# Minibinder variants against molybdopterin adenylyltransferase

The target was molybdopterin adenylyltransferase from Bacillota.

Target sequence: MKAAIFTLNTGLYKAKKDSAAATALKRMLEQVGFEVKASGVLPEDKKVALAVLKRLADTGAVELILTTGATGIRKRDCAPDVVIEVSERLLPGIPEAIRAYNIRYSKKAILDRSAAGIRNHTLMVNLPEGAKSAKESLEYILPELVHVVEMLSL

Starting binder sequence: GVSDRVKALLQEAQDTHDDDPEEPYRIKAELERLLREARDQDVIDAIKIALVFVDASITNGKIPLFKIH

Computed backbone of the complex, before any changes:
């Protein structure tokens, strides 16, 4: 099982800094048998994120793409809009589960617009910003992501 | 090896992208040449992933900060 991880964060992009969230997510995926083929930091720019995710899904090089960040209500919070546009079909239960889990700890989870969807044989999932929030969200849904990736290989 | 050359080309693109608008096109052409010659599936996948980032740079004028593992 092969994956890629992208952090949407303009501050980190401009500073040319690594993402602590991506490091934590990579470790979690490796523990369940994913090979993380690529990781990156993108600016909060819909055109850039759309170009990367769509092209990567079309290569067949990875079965899972995780994003973290840019899932809120700001105009520049483009991650959900990118997944919705790139996907051939959505899996609304995944972000619903993430929000239901996170609302237990903060009502601000209501403002999260995360999406999940499939293009060709690649599952794409938005995770909230921040290493802790992204890690906890992934941990909650990870067995189901493995199941989806296995089903897409049939 | 070819994998090392792919990583070197990507590092060059990230280091000098804003300074030379022709560099992404030159790097794309070299990656396409390497893809034609590649026989190992892991190398093929690495070149395809590298082309995703270079093509995004050409299209949008902003190169992602990325690592190929």
């Amino acid at each position: 099982m092969k994956a890629a991880i992208f952090t949407l964060n303009t501050g980190l992009y401009k500073a040319k800094k690594d993402s602590a969230a991506a490091t934590a997510l990579k470790r979690m995926l490796e523990q369940v048998g994913f090979e993380v083929k690529a990781s990156g930091v993108l600016p909060e720019d819909k055109k850039v994120a759309l170009a990367v995710l769509k092209r990567l899904a079309d290569t067949g090089a990875v079965e899972l793409i995780l994003t973290t960040g840019a899932t809120g209500i700001r105009k520049r919070d483009c991650a959900p809009d990118v997944v919705i546009e790139v996907s051939e079909r959505l899996l609304p239960g995944i972000p619903e589960a993430i929000r239901a889990y996170n609302i237990r700890y903060s009502k601000k989870a209501i403002l999260d617009r995360s999406a999940a969807g499939i293009r060709n044989h690649t599952l794409m999932v938005n995770l909230p910003e921040g290493a802790k929030s992204a890690k906890e969200s992934l941990e909650y849904i990870l067995p189901e992501l493995v199941h989806v990736v296995e089903m897409l290989s049939l | 090896g070819v994998s090392d050359r792919v990583k070197a080309l990507l590092q060059e693109a990230q280091d000098t992208h804003d300074d030379d608008p022709e560099e992404p096109y030159r790097i794309k052409a070299e990656l396409e040449r390497l893809l034609r010659e590649a026989r190992d599936q892991d190398v093929i996948d690495a070149i395809k992933i590298a082309l995703v980032f270079v093509d995004a740079s050409i299209t949008n004028g902003k190169i992602p900060l990325f690592k190929i593992h």

All structures and outcomes here were computed rather than measured, with each replacement judged by its effect on a predicted interface.

1. Replacing binder L65->Y left the modelled interface about the same, so the starting design remained the parent sequence. On the binder's strand, leucine had lain against target Y13, K16 and V41. Tyrosine traded the Y13 contact for K17 and hydrogen-bonded to target D18 and the K16 backbone. Both residues paired with target V41 through the main chain, and the added polar contacts brought no evident benefit.

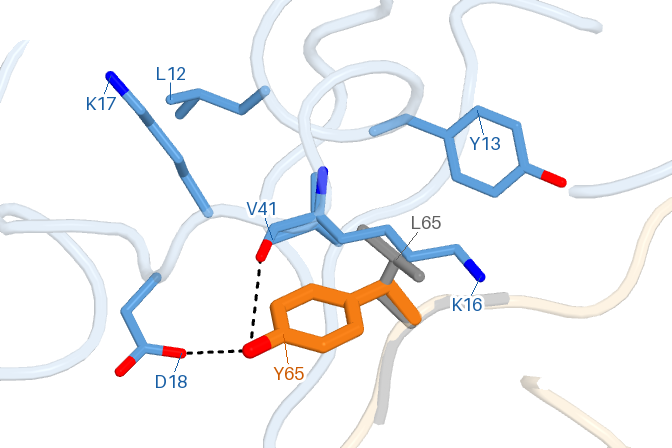
Binder L65->Y is shown near target Y13, K16, K17, D18 and V41, with the old side chain gray, the new one orange and target residues blue. Here and below, any dashes link polar atoms that lie close in one sampled model; the text follows the consensus of the predictions, so the two can differ.

2. The D55->E mutant, altered in the binder's third helix, was level with the parent sequence. Aspartate had rested against target R55, and the longer glutamate added a salt bridge to it. An exposed ion pair competes with water, which may explain why nothing was gained.

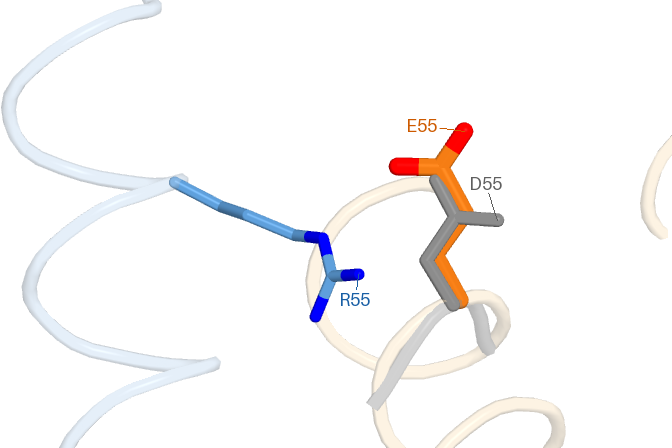
Binder D55->E is shown beside target R55.

3. With F66->H in the binder's strand, the modelled interface was essentially unchanged. Both rings only grazed target S39 and G40, so in this background the more polar histidine had little contact to disturb.

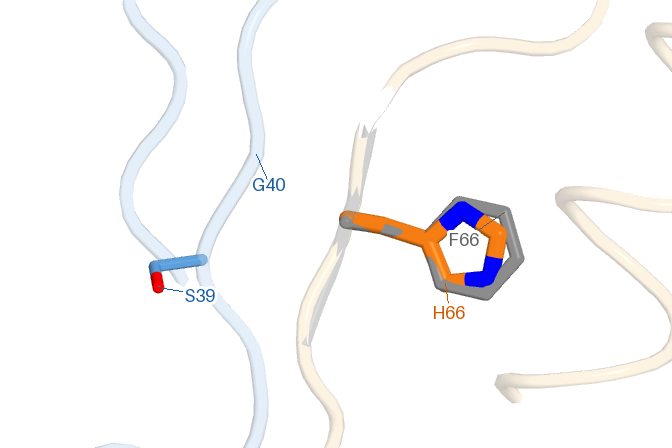
Binder F66->H is shown with target S39 and G40.

4. After D45->Y in the binder's third helix, the modelled interface deteriorated sharply. Aspartate had formed a salt bridge with target K2 and touched A61. Tyrosine lay against target K2, K37 and A61 and hydrogen-bonded to the A61 backbone, but the ion pair was gone. Binder K48, I49 and L65 also lost their packing against target T59, A61 and V41, respectively. This wider disturbance may have mattered more than the missing charge.

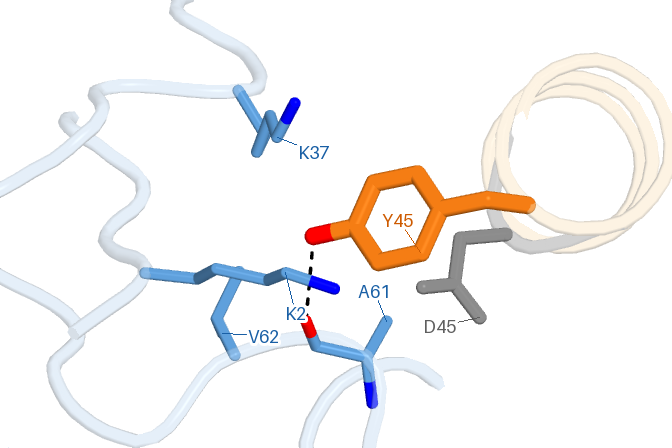
Binder D45->Y is shown among target K2, K37, A61 and V62.

5. Two replacements in the binder's third helix, D42->W and K48->L, together made the modelled interface deteriorate. Aspartate had only brushed target K37, and tryptophan did little more beside E35 and K37. Leucine lost the lysine's contact with target T59, while binder D45 came away from target A61. Two charged residues had become hydrophobic without finding a surface to settle on, though this mutant could not apportion the blame.

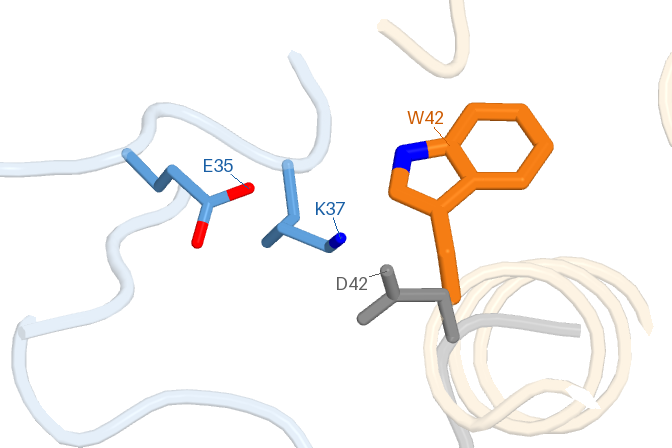
Binder D42->W is shown near target E35 and K37.

6. Combining binder N60->Y and I63->V made no appreciable difference. At the end of the third helix, tyrosine kept the contacts with target K47 and V48 and added A51. In the following loop, valine lacked the backbone hydrogen bond that isoleucine had made to target Y13. Binder D55 and T59 also let go of target R55, so gains and losses may have cancelled.

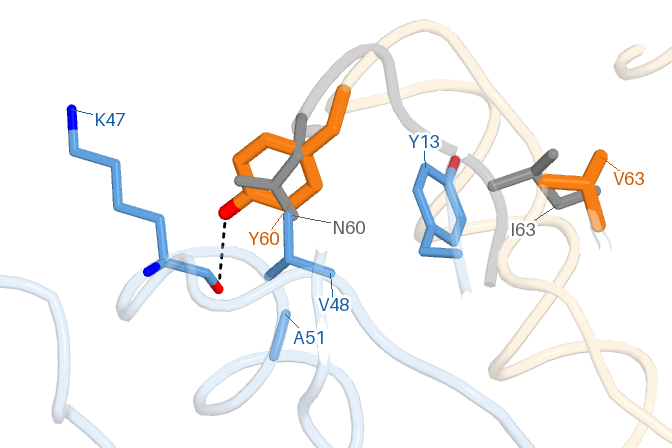
Binder N60->Y and I63->V are shown with target Y13, K47, V48 and A51.

7. Binder N60->E improved the modelled interface, and this mutant became the parent sequence. Glutamate sat against target K47 and V48 just as asparagine had, so the contacts alone did not explain the gain. A negative charge near target K47 was plausibly favorable, although no salt bridge appeared.

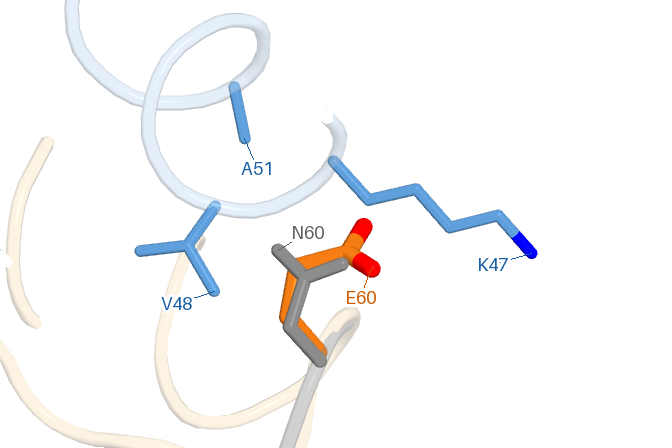
Binder N60->E is shown beside target K47, V48 and A51.

8. When binder D19->T and F53->M were made together, the modelled interface improved, and both were carried forward. Loop position 19 had no persistent target contact before or after. In the third helix, phenylalanine had pressed against target F6 and A38, whereas methionine found no regular partner. Elsewhere, binder E60 gained contact with target A51, binder P64 with target V52 and binder F66 with target F6, while binder L65 lost its packing against target V41. Removing a rigid ring may have let its neighbors settle, but neither replacement was tested alone.

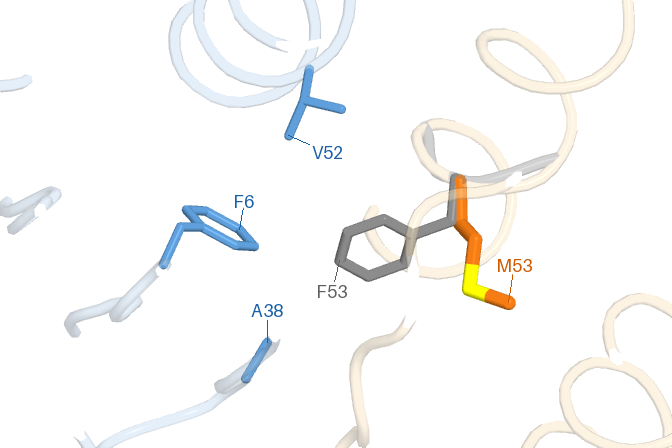
Binder F53->M is shown with target F6, A38 and V52.

9. The strand replacement F66->W caused the modelled interface to deteriorate. The binder's phenylalanine had been touching target F6, but tryptophan met target A38 instead, and binder P64 lost contact with target V52. The indole was probably too bulky to preserve the packing around this hydrophobic patch.

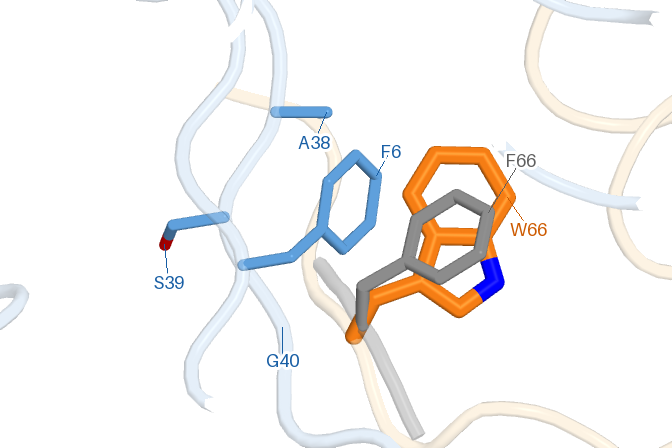
Binder F66->W is shown near target F6, A38, S39 and G40.

10. With K62->F in the binder's loop, the modelled interface held steady. Phenylalanine kept the lysine's contact with target V48 but gave up its salt bridge to target D45. Binder M53 gained contacts with target F6 and V52, as did binder A56 with target A51. Against that, binder D55, E60 and P64 drew away from target R55, A51 and L42, respectively, so the packing was redistributed without net benefit.

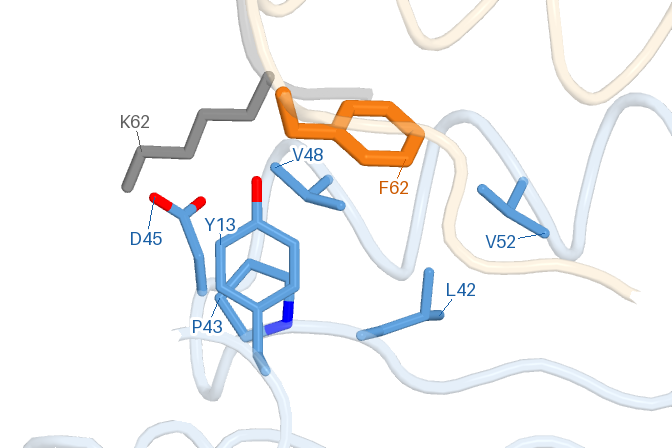
Binder K62->F is shown among target Y13, L42, P43, D45, V48 and V52.

11. On its own, binder K48->L was neutral. Leucine leaned on target T59 as lysine had, suggesting that this contact needed only an aliphatic stretch of side chain. That cast some suspicion on D42->W, or on the combination, in mutant 5, although the parent sequence had changed in between.

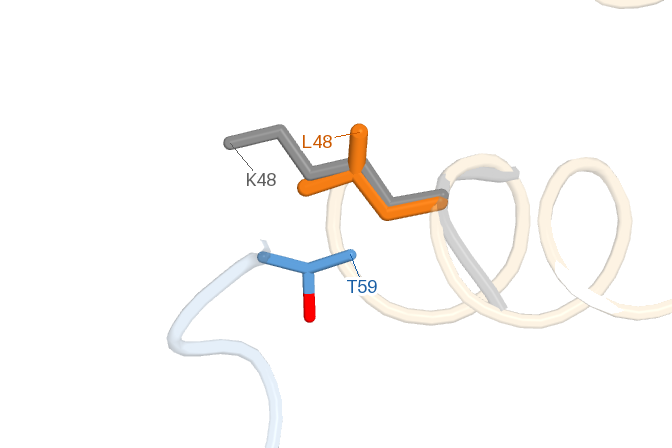
Binder K48->L is shown beside target T59.

12. The binder's K62->M replacement neither improved nor worsened the modelled interface. Methionine lost the salt bridge to target D45, stayed against V48 and reached target Y13 and P43. The extra nonpolar contact may have compensated, or the ion pair may have contributed little, as the phenylalanine mutant also suggested.

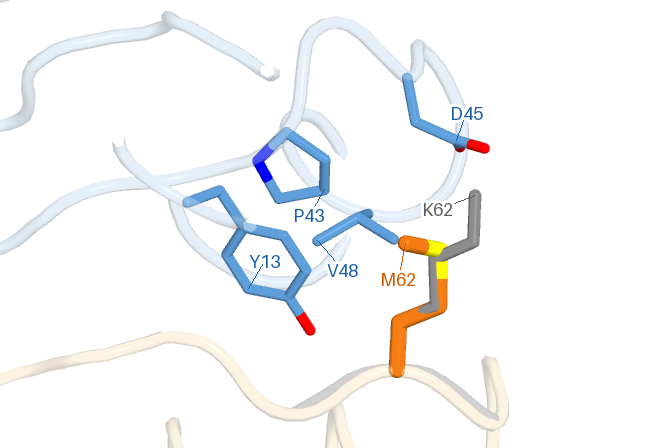
Binder K62->M is shown with target Y13, P43, D45 and V48.

13. A mutant carrying binder A29->R and T59->E fared about the same as the parent sequence. Position 29, in the second helix, made no lasting target contact with either residue. In the third helix, glutamate turned the threonine's hydrogen bond to target R55 into a salt bridge, and binder D55 paired with the same arginine, while binder E60 lost target A51. As in mutant 2, more ion pairing at this arginine gave no clear advantage.

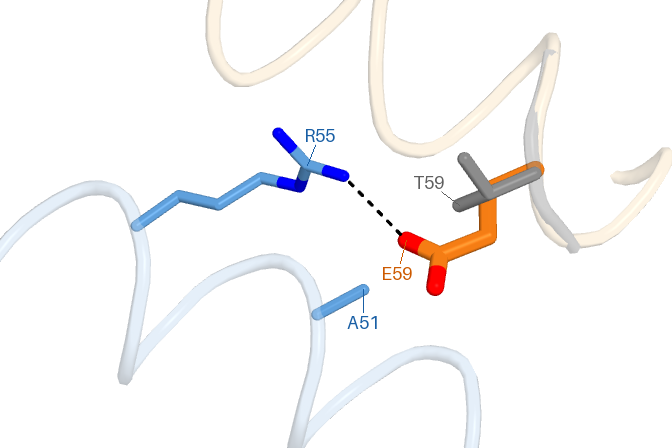
Binder T59->E is shown near target A51 and R55.

14. Binder K48->Q left the modelled interface much as it was. Glutamine maintained the contact with target T59. Charged, nonpolar and neutral polar side chains had now all served here, so the position appeared permissive.

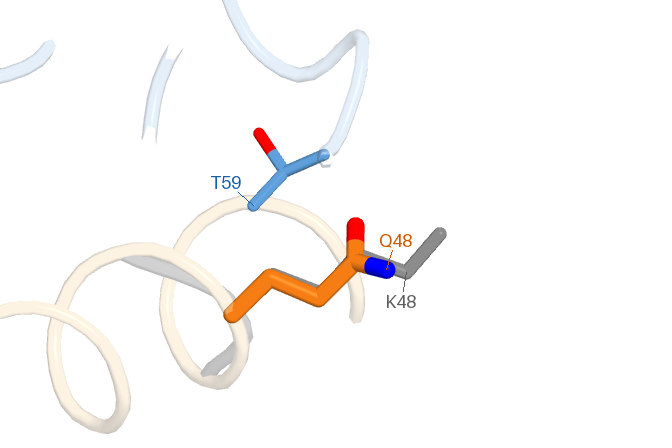
Binder K48->Q is shown next to target T59.

15. With F66->V in the binder's strand, the modelled interface improved, giving a new parent sequence. Valine retained the contact with target F6. Binder M53 now reached target F6 and V52, and binder D55 gained a backbone hydrogen bond to target R55. Valine's branched side chain suits a strand, and its smaller size probably let the helix and strand close together over the patch.

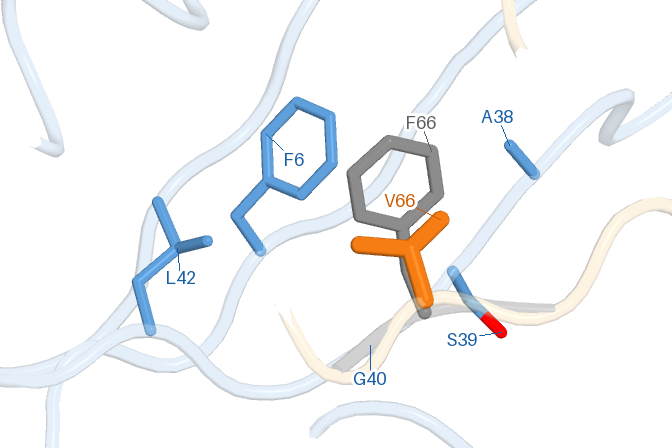
Binder F66->V is shown among target F6, A38, S39, G40 and L42.

16. Pairing binder D55->Q with I68->Q produced no real change. Glutamine 55 stayed against target R55 without the backbone hydrogen bond, and binder T59 lost its own hydrogen bond to that arginine, while binder E60 gained a salt bridge to it. On the strand, position 68 only skimmed target K37 and A38 with either side chain. Binder P64 and H69 lost packing against target V52 and K37, respectively, at no apparent overall cost.

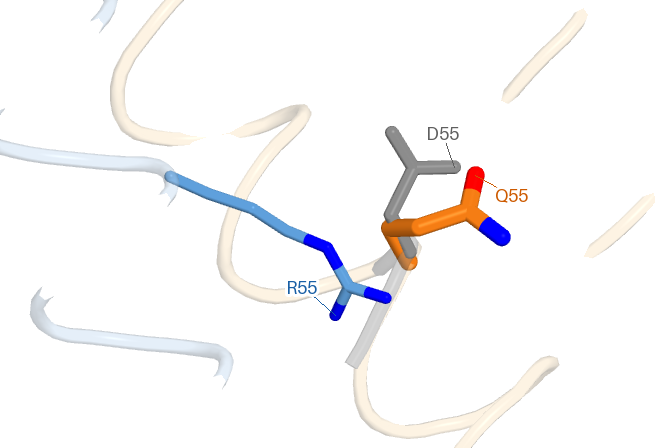
Binder D55->Q is shown beside target R55.

17. At the binder's C terminus, H69->L left the modelled interface on a par with the parent sequence. Leucine kept the contacts with target K26, V36, K37 and A38, including the main-chain hydrogen bond to K37, but lost the histidine's hydrogen bond to S39. A close approach of like charges between binder D42 and target E35 also disappeared. Backbone pairing and adequate bulk seemed to matter more here than the imidazole.

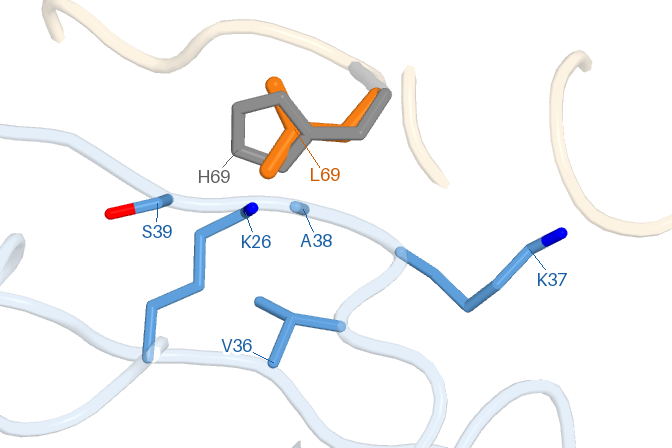
Binder H69->L is shown with target K26, V36, K37, A38 and S39.

18. When binder A56->L was combined with V66->M, the modelled interface deteriorated markedly. In the third helix, alanine had made only glancing contact with target A51, V52 and R55, whereas leucine pressed against A51 and V52. On the strand, methionine kept target F6 and added A38. However, binder V52 lost target V52 and L56, and binder M53 also lost target V52. The added bulk may have propped the helix off the target, though either replacement, or both, could have been responsible.

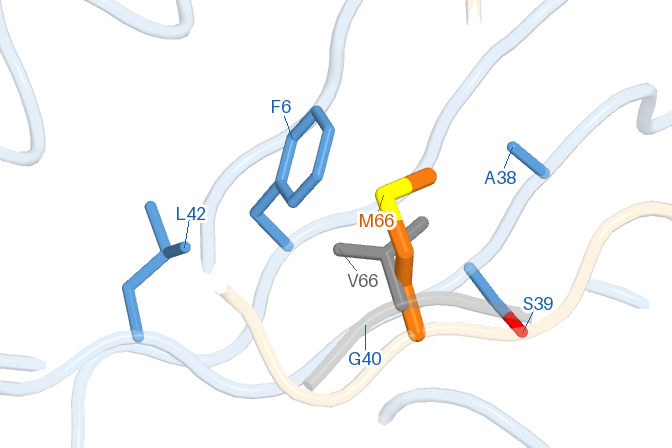
Binder V66->M is shown near target F6, A38, S39, G40 and L42.

19. Binder D45->W and I63->M together had little effect on the modelled interface. Tryptophan gave up the salt bridge but lay along target K2, G60 and A61, and methionine preserved the loop's backbone hydrogen bond to target Y13. Unlike tyrosine in mutant 4, this aromatic residue left the neighboring contacts intact. Neither charge loss nor size alone therefore seemed to explain that earlier result, although the background differed and a second replacement was present.

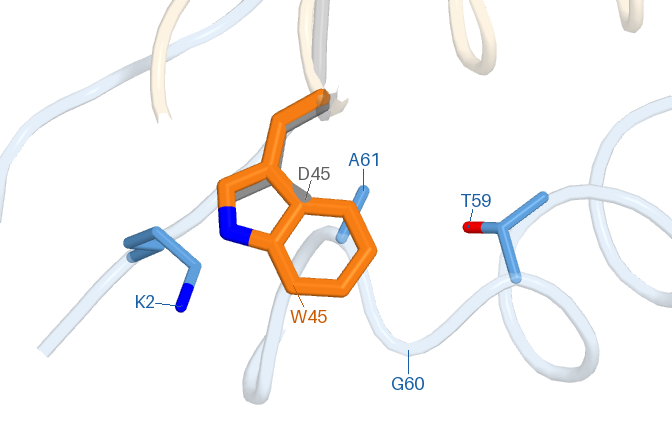
Binder D45->W is shown with target K2, T59, G60 and A61.

The best design was mutant 15, which carried D19->T, F53->M, N60->E and F66->V. Its modelled interface was greatly improved over that of the starting design and was predicted with confidence.

Final binder sequence: GVSDRVKALLQEAQDTHDTDPEEPYRIKAELERLLREARDQDVIDAIKIALVMVDASITEGKIPLVKIH

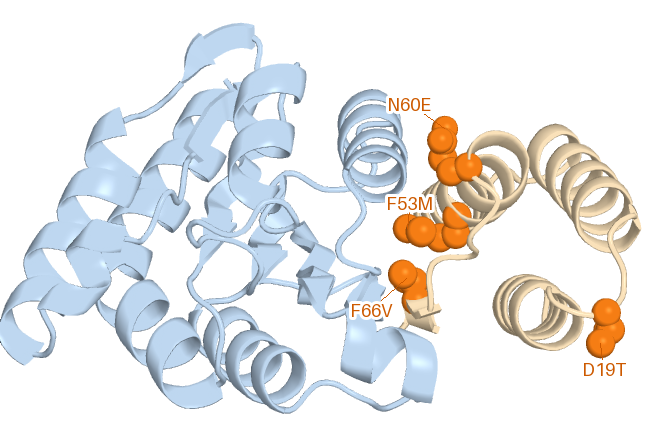
The whole final complex is shown with the target pale blue, the binder pale orange and the side chains that differ from the start as orange spheres.

The predictions favored a binder that laid a helix and a short strand around the hydrophobic surface formed by target F6, L42, V52 and L56. Binder V52, M53, P64 and V66 covered this surface, and fit appeared to count for more than size. The preferred arrangement had a compact valine at 66, a flexible methionine at 53 (introduced together with T19) and a small alanine at 56. Binder L65 and H69 paired through the main chain with target V41 and K37, and those bonds survived the side-chain replacements tried there.

Around this core, the predictions favored glutamate at binder position 60, near target K47. Binder D42, D45, K62 and K67 formed salt bridges with target K37, K2, D45 and D18, respectively, while binder D55 and T59 held target R55. Binder positions 48 and 62 accepted quite different side chains, and extra salt bridges to target R55 added no predicted benefit. The replacements to avoid were bulky ones that cost neighboring residues their contacts: tryptophan at 66, leucine at 56 with methionine at 66, tyrosine at 45, and tryptophan at 42 with leucine at 48.